Designing a Minibinder Against a Charged and Greasy Helical Site on a Haloacid Dehalogenase

The target is a haloacid dehalogenase from Alphaproteobacteria, and the site chosen on it poses a mixed problem. Leucine, tyrosine, methionine and alanine side chains offer nonpolar surface, while arginines, aspartates and a glutamate lie close by. A binder has to cover the greasy part without leaving charges unanswered. All structures and binding effects described here are computed, not measured.

Target sequence: MTGLVIFDFDGVIANSEIIALAELQAMLAEHGLKLDRGQMIDRFLGNSLDRIVGILAAETGRPVAADFRARWYDRLFARYEVELQPVAGISEVLDALEDRGTDYCIASGSSRLRLSVSMGCIGMADRFKDRAFSAEDVRCGKPEPDLMLYAAAMRGAMVPDCLVVEDATAGVLSARRAGMRALGFVGGEHLAPVRDGQAQALRAAGAFDVVADHAQTLERLAA

Starting binder, a 64-residue minibinder: MTELEKEIEKTAEKLKDEGKELKEIIEIILSKQGVPPSEDESKIYEYLIENPNIRNVLNQVMKK

Structure prediction before any mutation:
Amino acid sequence: MTGLVIFDFDGVIANSEIIALAELQAMLAEHGLKLDRGQMIDRFLGNSLDRIVGILAAETGRPVAADFRARWYDRLFARYEVELQPVAGISEVLDALEDRGTDYCIASGSSRLRLSVSMGCIGMADRFKDRAFSAEDVRCGKPEPDLMLYAAAMRGAMVPDCLVVEDATAGVLSARRAGMRALGFVGGEHLAPVRDGQAQALRAAGAFDVVADHAQTLERLAA
Amino acid sequence: MTELEKEIEKTAEKLKDEGKELKEIIEIILSKQGVPPSEDESKIYEYLIENPNIRNVLNQVMKK
């Protein structure tokens, strides 16, 4: 019986990654690195901004401007403000968990700032008050188990009673290293071109099942 | 509440008032219980998971 559901945020709660990839593509092009969508996914999906800046410098042979990171966040948050939407069906999943008395929280690789801004942009800041946990809250982020164990501890759940919902192999590995079950989710818009391959990767990382939309998430949580 | 839980509550409130983070508070409490310090932070979270009454006391202190 599931006592806590631990959700990844980006690509599971919020359709943020499709926006982030598009803005990064535009910014890289402005700095002399033009990549198509497939190259963007292959090279940058799941990568830190520091790694991306390093690749940009290497590919262009020029130092990256000191304000690149600040401009990136300014542009990203401006787009989030007008475009960011929840992933379809997530409100119904959260409503069903609340109706059953099943606890839930977020465990996100994002900074506290990005997570806070993003929750506000989709109108869910109050819904996740005291139940949103960032990689900045622990020493070791995904794929290490620290963030998942921290979330369980803060919500008062036993490890066998936790289920993690994740769209990335690092997140599934994190859940498995914590001793928790993981449900893979590939319904985020950014994964549309690679959905079958990502589903295979999530199963290989240890997800007990993989679902393509939140109606299916709800079915697996009800079982 | 047990006497141990009351003692932990008092200690945690004092340490919180001194500005210590939850992780530091738990490490100090574990040290007082004779549990040696660990570089592996996940051991702190495992302890809280396995000791729900202590976790509940600490969570109430930190919410204040």

On the target, the helical residues of the site include R112, E136, D146, L149, Y150, A152, A153 and M154, and loops contribute D130, V138 and R139. The starting binder has no trustworthy modelled placement on this surface, so its contacts cannot be described.

The binder is changed by L22Y, on helix 2. What follows for binding is a predicted impairment, and the starting design remains the best design so far. The mutation swaps an aliphatic side chain for a larger aromatic one with a hydroxyl. Neither version gives a reliable pose, so the contacts offer no explanation.

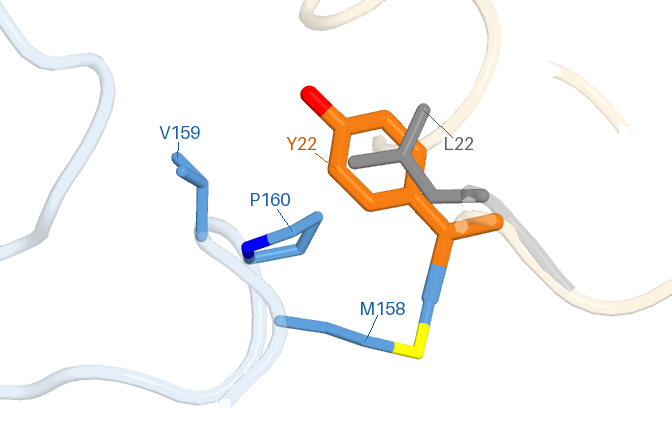
Close-up of L22Y, with the old side chain in gray, the new one in orange and target residues M158, V159 and P160 in blue; the old binder is laid onto the new pose. Dashes in these pictures mark polar contacts in a single prediction; the text follows the consensus of the predictions, so the two can differ.

N59W, on helix 4, is predicted to have no real effect on binding, and it is not carried forward. A small polar amide becomes a large aromatic ring, yet the design ranks about level with the start. With no dependable pose before or after, it stays unclear whether residue 59 meets the target at all.

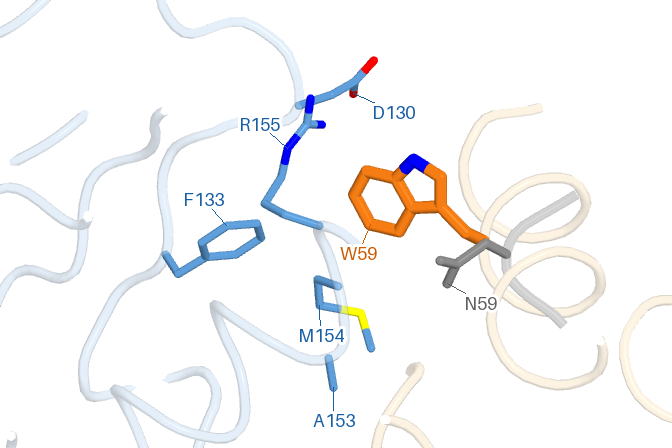
Close-up of N59W with target residues D130, F133, A153, M154 and R155.

The L48N variant, altered on helix 3, probably has an affinity below that of the best design so far, which stays unchanged. Asparagine is polar where leucine is greasy. That could disturb either the binder's own packing or its contact with the target, and without a reliable pose the two cannot be told apart.

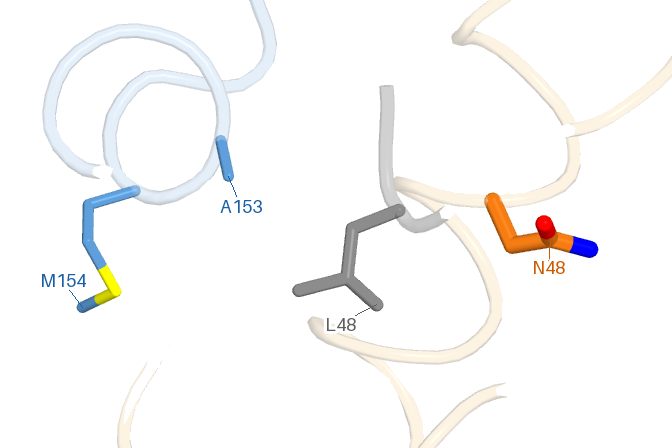
Close-up of L48N with target residues A153 and M154.

The binder is changed by R55A, on helix 4. What follows for binding is no net effect, as far as the prediction can tell, and the mutation is set aside. It removes a long, positively charged side chain, but the model places neither version confidently, so nothing can be said about what that arginine was doing.

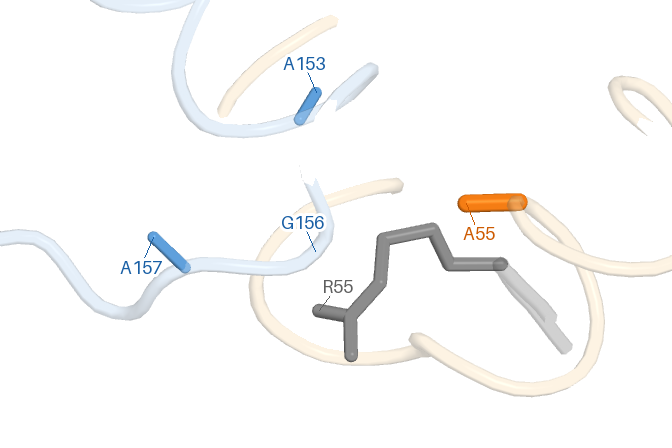
Close-up of R55A with target residues A153, G156 and A157.

L22Y+K23F+E41I+E46K, two mutations on helix 2 and two on helix 3, is predicted to improve binding, and all four are carried forward as the best design so far. Contacts now become visible: F23 packs against the target's D137 and V138, I41 lies against D146, and Y22 only grazes Y150. K46 has no lasting contact. The added nonpolar surface may help, but the four changes arrive together and none can be credited alone. L22Y by itself fared worse in the starting design.

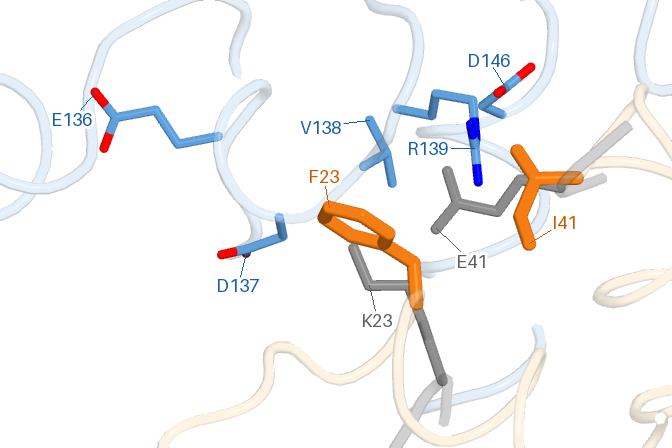
Close-up of E41I and K23F with target residues E136, D137, V138, R139 and D146.

The I41N variant's affinity probably stays level with that of the best design so far, which keeps I41. Isoleucine packed against the target's D146; asparagine makes only light contact with R139 and D146. Elsewhere Y45 gains packing on D146 and I49 on A152, while N59 loses a hydrogen bond to the backbone of M154. These gains and losses may roughly cancel.

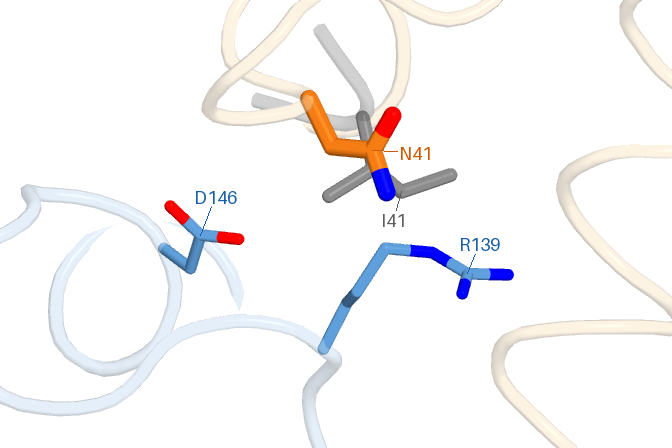
Close-up of I41N with target residues R139 and D146.

The binder is changed by E27M, on helix 2. What follows for binding is a large predicted impairment, and E27 is kept. In the best design so far, this glutamate forms a salt bridge with the target's R139. Methionine is also long but carries no charge, so the likely cost is the loss of that ionic partner. The confident pose disappears too.

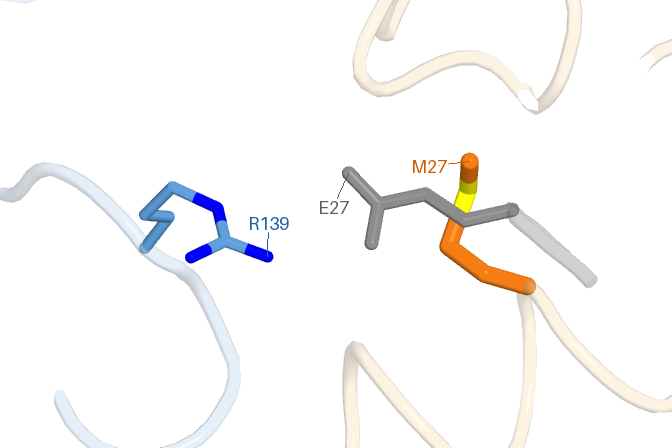
Close-up of E27M with target residue R139.

S42K, on helix 3, is predicted to weaken binding, and S42 stays. The serine has only slight contact with the target's L149. Lysine is much longer and charged, a poor match for a leucine, which may be why the modelled placement is lost. With so little contact to begin with, this explanation is tentative.

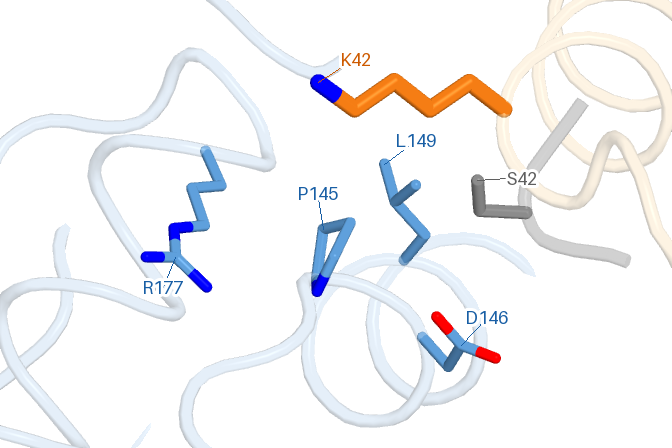
Close-up of S42K with target residues P145, D146, L149 and R177; the variant is laid onto the earlier design's pose.

The R55K variant's affinity probably sinks far below that of the best design so far, and R55 is retained. Here the arginine packs against the target's A153 and G156. Lysine keeps the positive charge and much of the length, yet no reliable pose remains. The contacts do not show why so conservative a change should cost so much.

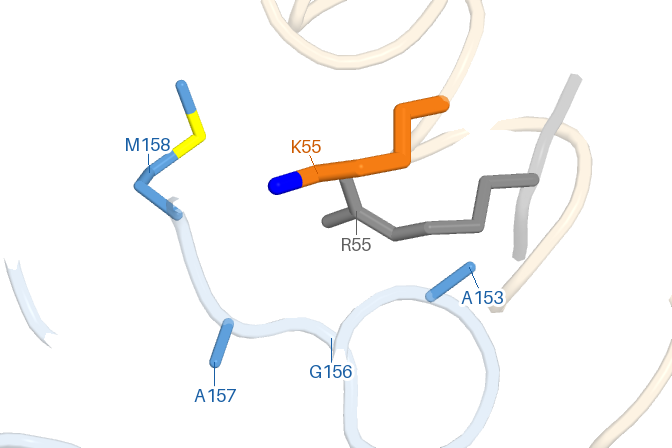
Close-up of R55K with target residues A153, G156, A157 and M158.

The binder is changed by E27S. What follows for binding is again a large predicted impairment, and E27 remains. Serine is polar but short and uncharged, so it cannot replace the glutamate's salt bridge with the target's R139. Together with E27M, this suggests that the negative charge matters here, rather than length or polarity alone.

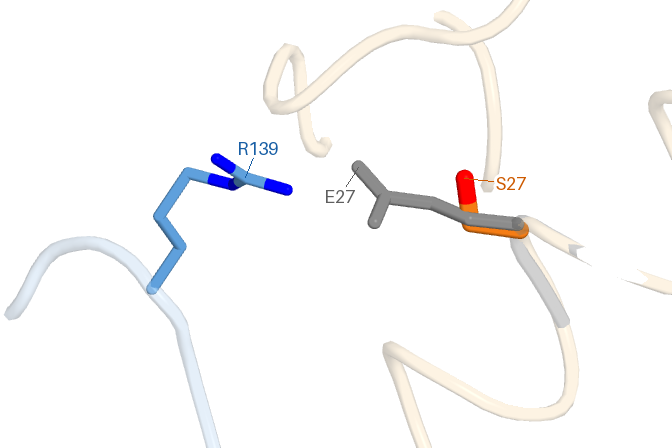
Close-up of E27S with target residue R139; the variant is laid onto the earlier design's pose.

R55A, now made in the design that carries Y22, F23, I41 and K46, is predicted to improve binding by a large margin, and it is carried forward. Arginine's packing on the target's A153 and G156 gives way to light contact between A55 and A153 and M154. Y22 now packs on R112, Y45 packs on D146, and N59 hydrogen-bonds to the backbone of D130 instead of M154. A salt bridge from E21 to R112 is lost. A small, uncharged residue probably suits this nonpolar patch better and lets its neighbors settle.

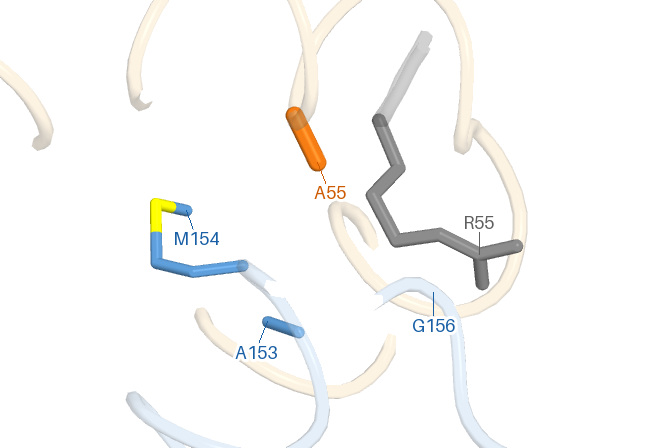
Close-up of R55A with target residues A153, M154 and G156.

The N59W variant's affinity probably falls far below that of the best design so far, so N59 stays. This asparagine now hydrogen-bonds to the backbone of the target's D130 and packs on M154. Tryptophan is far bulkier and lacks the amide group, and the confident pose is lost. The same mutation was neutral in the starting design, where no such contacts could be seen.

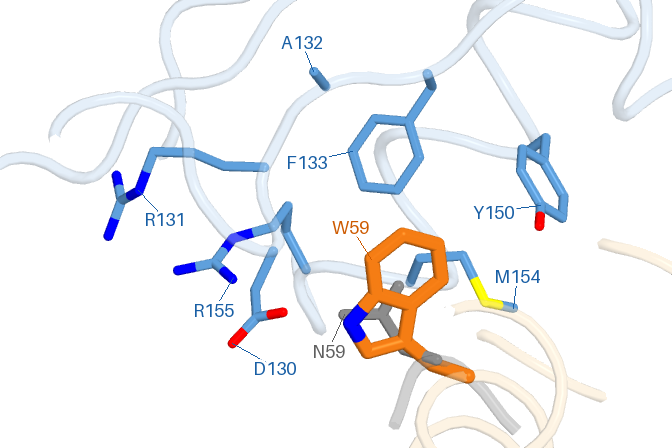
Close-up of N59W with target residues D130, R131, A132, F133, Y150, M154 and R155.

The binder is changed by E21V, in the loop just before helix 2. What follows for binding is a large predicted impairment, and E21 is kept. The glutamate made only light contact with the target's R112 and E136, whereas V21 packs on D137 and V138. The whole pose shifts, however: Y22 leaves R112 and D137 for Y150 and A153, and F23 trades R139 for L149. Valine removes a negative charge near R112, which may contribute, but the new contacts alone would not foretell so large a loss.

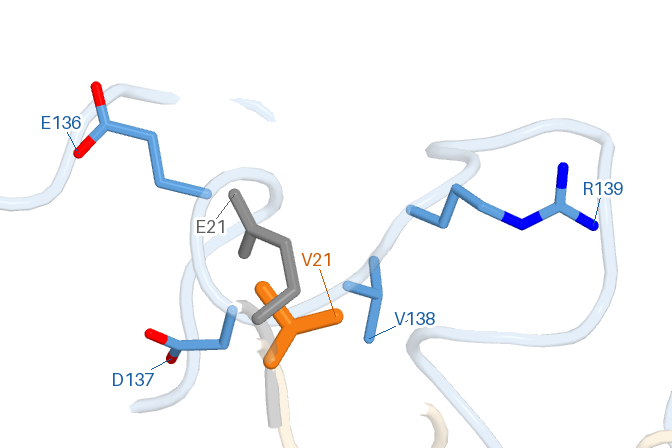
Close-up of E21V with target residues E136, D137, V138 and R139; the old binder is laid onto the new pose.

Y22M+Y45F+A55F+N59Y is predicted to weaken binding severely, and none of the four mutations is kept. Before the change, Y22 packs on the target's R112 and D137, Y45 on D146, L149 and Y150, and N59 on M154 while hydrogen-bonding to the backbone of D130. A55 makes only light contact. No dependable pose survives. Crowding from the larger residues at 55 and 59 is a possible cause, but the shared result cannot be divided among the four.

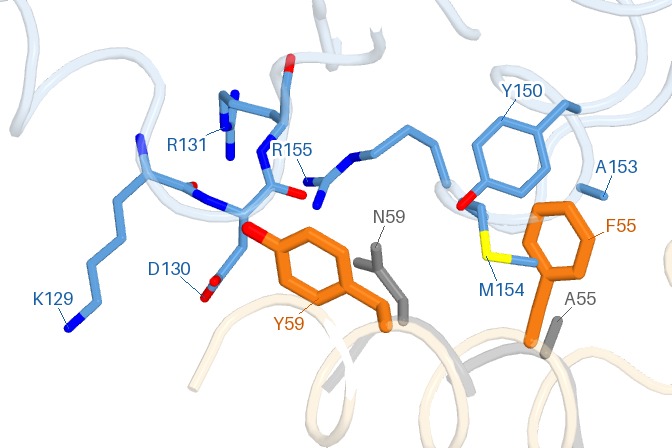
Close-up of N59Y and A55F with target residues K129, D130, R131, Y150, A153, M154 and R155; the variant is laid onto the earlier design's pose.

The I41N variant, made this time alongside A55, probably rises in affinity above the best design so far, and N41 is carried forward. Isoleucine's packing on the target's D146 becomes light contact with R139 and D146. F23 gains a backbone-to-backbone hydrogen bond with D137 and packs on it as well. In exchange, N59 and K63 lose hydrogen bonds to the backbones of D130 and A132, and K63 no longer packs on F133. A polar side chain probably sits more comfortably between two charged residues than a greasy one does.

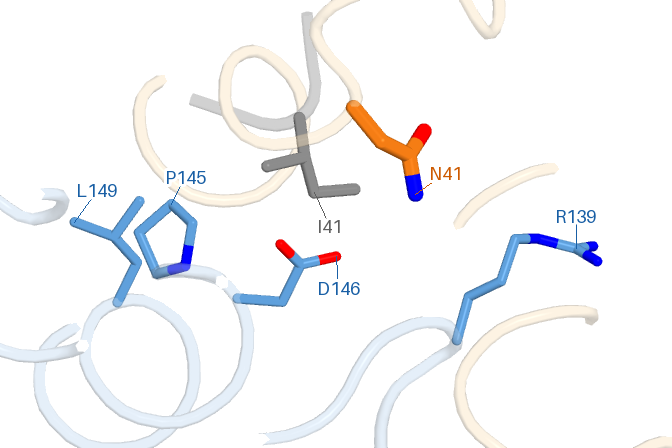
Close-up of I41N with target residues R139, P145, D146 and L149.

The binder is changed by Y22R+F23Q+E27W+I49Y. What follows for binding is a large predicted impairment, and all four mutations are dropped. They replace Y22's packing on the target's R112 and D137, F23's contacts with D137, V138 and R139, E27's salt bridge with R139, and I49's packing on L149, A152, A153 and M158. Losing E27's charge would be expected to hurt, given the earlier single mutations, but the shares of the other three remain unknown.

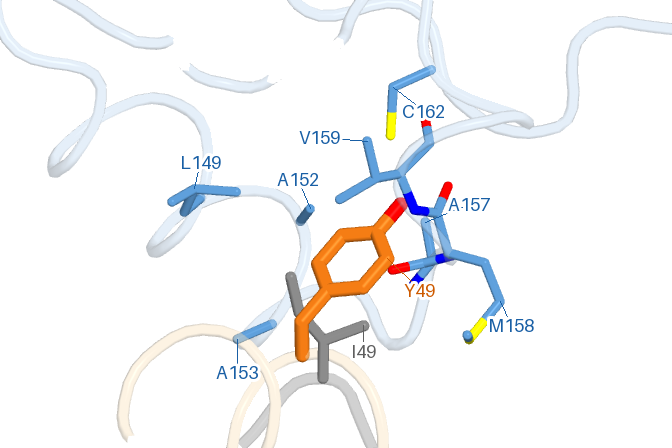
Close-up of I49Y with target residues L149, A152, A153, A157, M158, V159 and C162; the variant is laid onto the earlier design's pose.

Y22L is predicted to weaken binding by a large margin, and Y22 stays. The tyrosine packs on the target's R112 and D137; leucine packs on Y150 instead, and F23 loses its backbone hydrogen bond with D137. Leucine has neither an aromatic ring nor a hydroxyl, so it is probably a poorer partner for the charged pair.

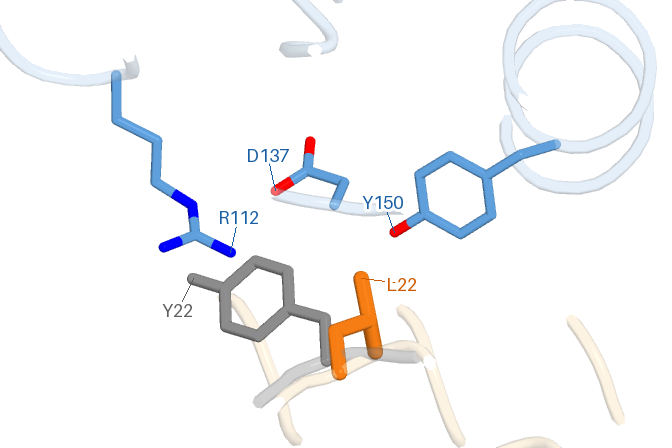
Close-up of Y22L with target residues R112, D137 and Y150.

The I49S variant's affinity probably drops far below that of the best design so far, and I49 is retained. This isoleucine, on helix 3, packs on the target's L149, A152, A153 and M158. Serine is smaller and polar, so it likely gives up the nonpolar contact this patch calls for, and the confident pose goes with it.

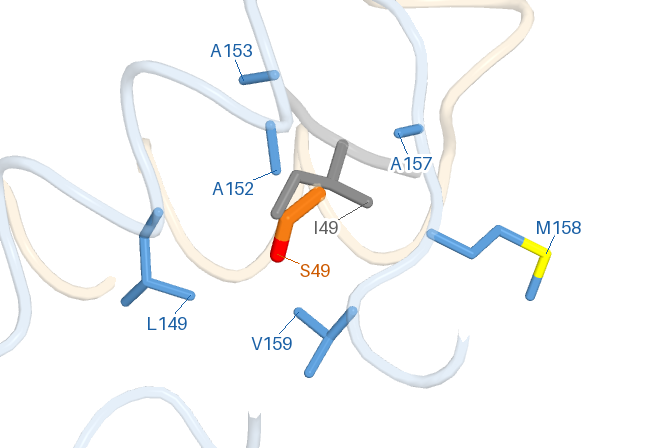
Close-up of I49S with target residues L149, A152, A153, A157, M158 and V159.

The overall best is therefore the design carrying L22Y+K23F+E41N+E46K+R55A relative to the start. It is predicted to bind far better than the starting design, and its modelled interface is confident.

Final binder: MTELEKEIEKTAEKLKDEGKEYFEIIEIILSKQGVPPSEDNSKIYKYLIENPNIANVLNQVMKK

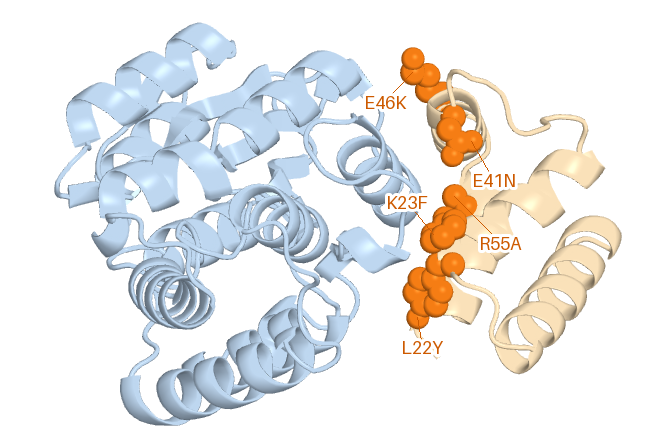
The whole final complex, with the target in pale blue, the binder in pale orange and the side chains that differ from the start as orange spheres.

For this target, the predictions favor a binder that matches each part of the site in kind. At position 27 they favor a negative charge to pair with the target's R139; neutral replacements fail. Position 22 favors tyrosine beside R112 and D137, though only once its companion mutations are present. F23 spans D137, V138 and R139, but it was never tested alone. Position 49 wants a greasy side chain for L149, A152, A153 and M158, and Y45 and I26 add contact around Y150. Near A153 and M154, position 55 favors small, uncharged alanine over arginine or lysine. Position 41 tolerates isoleucine but does better with asparagine once A55 is in place. N59 is best left alone, since tryptophan is costly in the improved design, and K63 supplies a positive charge for D130. What to avoid is bulk at 59, lysine at 42 or 55, and the loss of the glutamates at 21 and 27. The repeated mutations add a caution: R55A, I41N and N59W each changed in effect as the surrounding design changed, so a neutral result in one background does not settle the matter in another.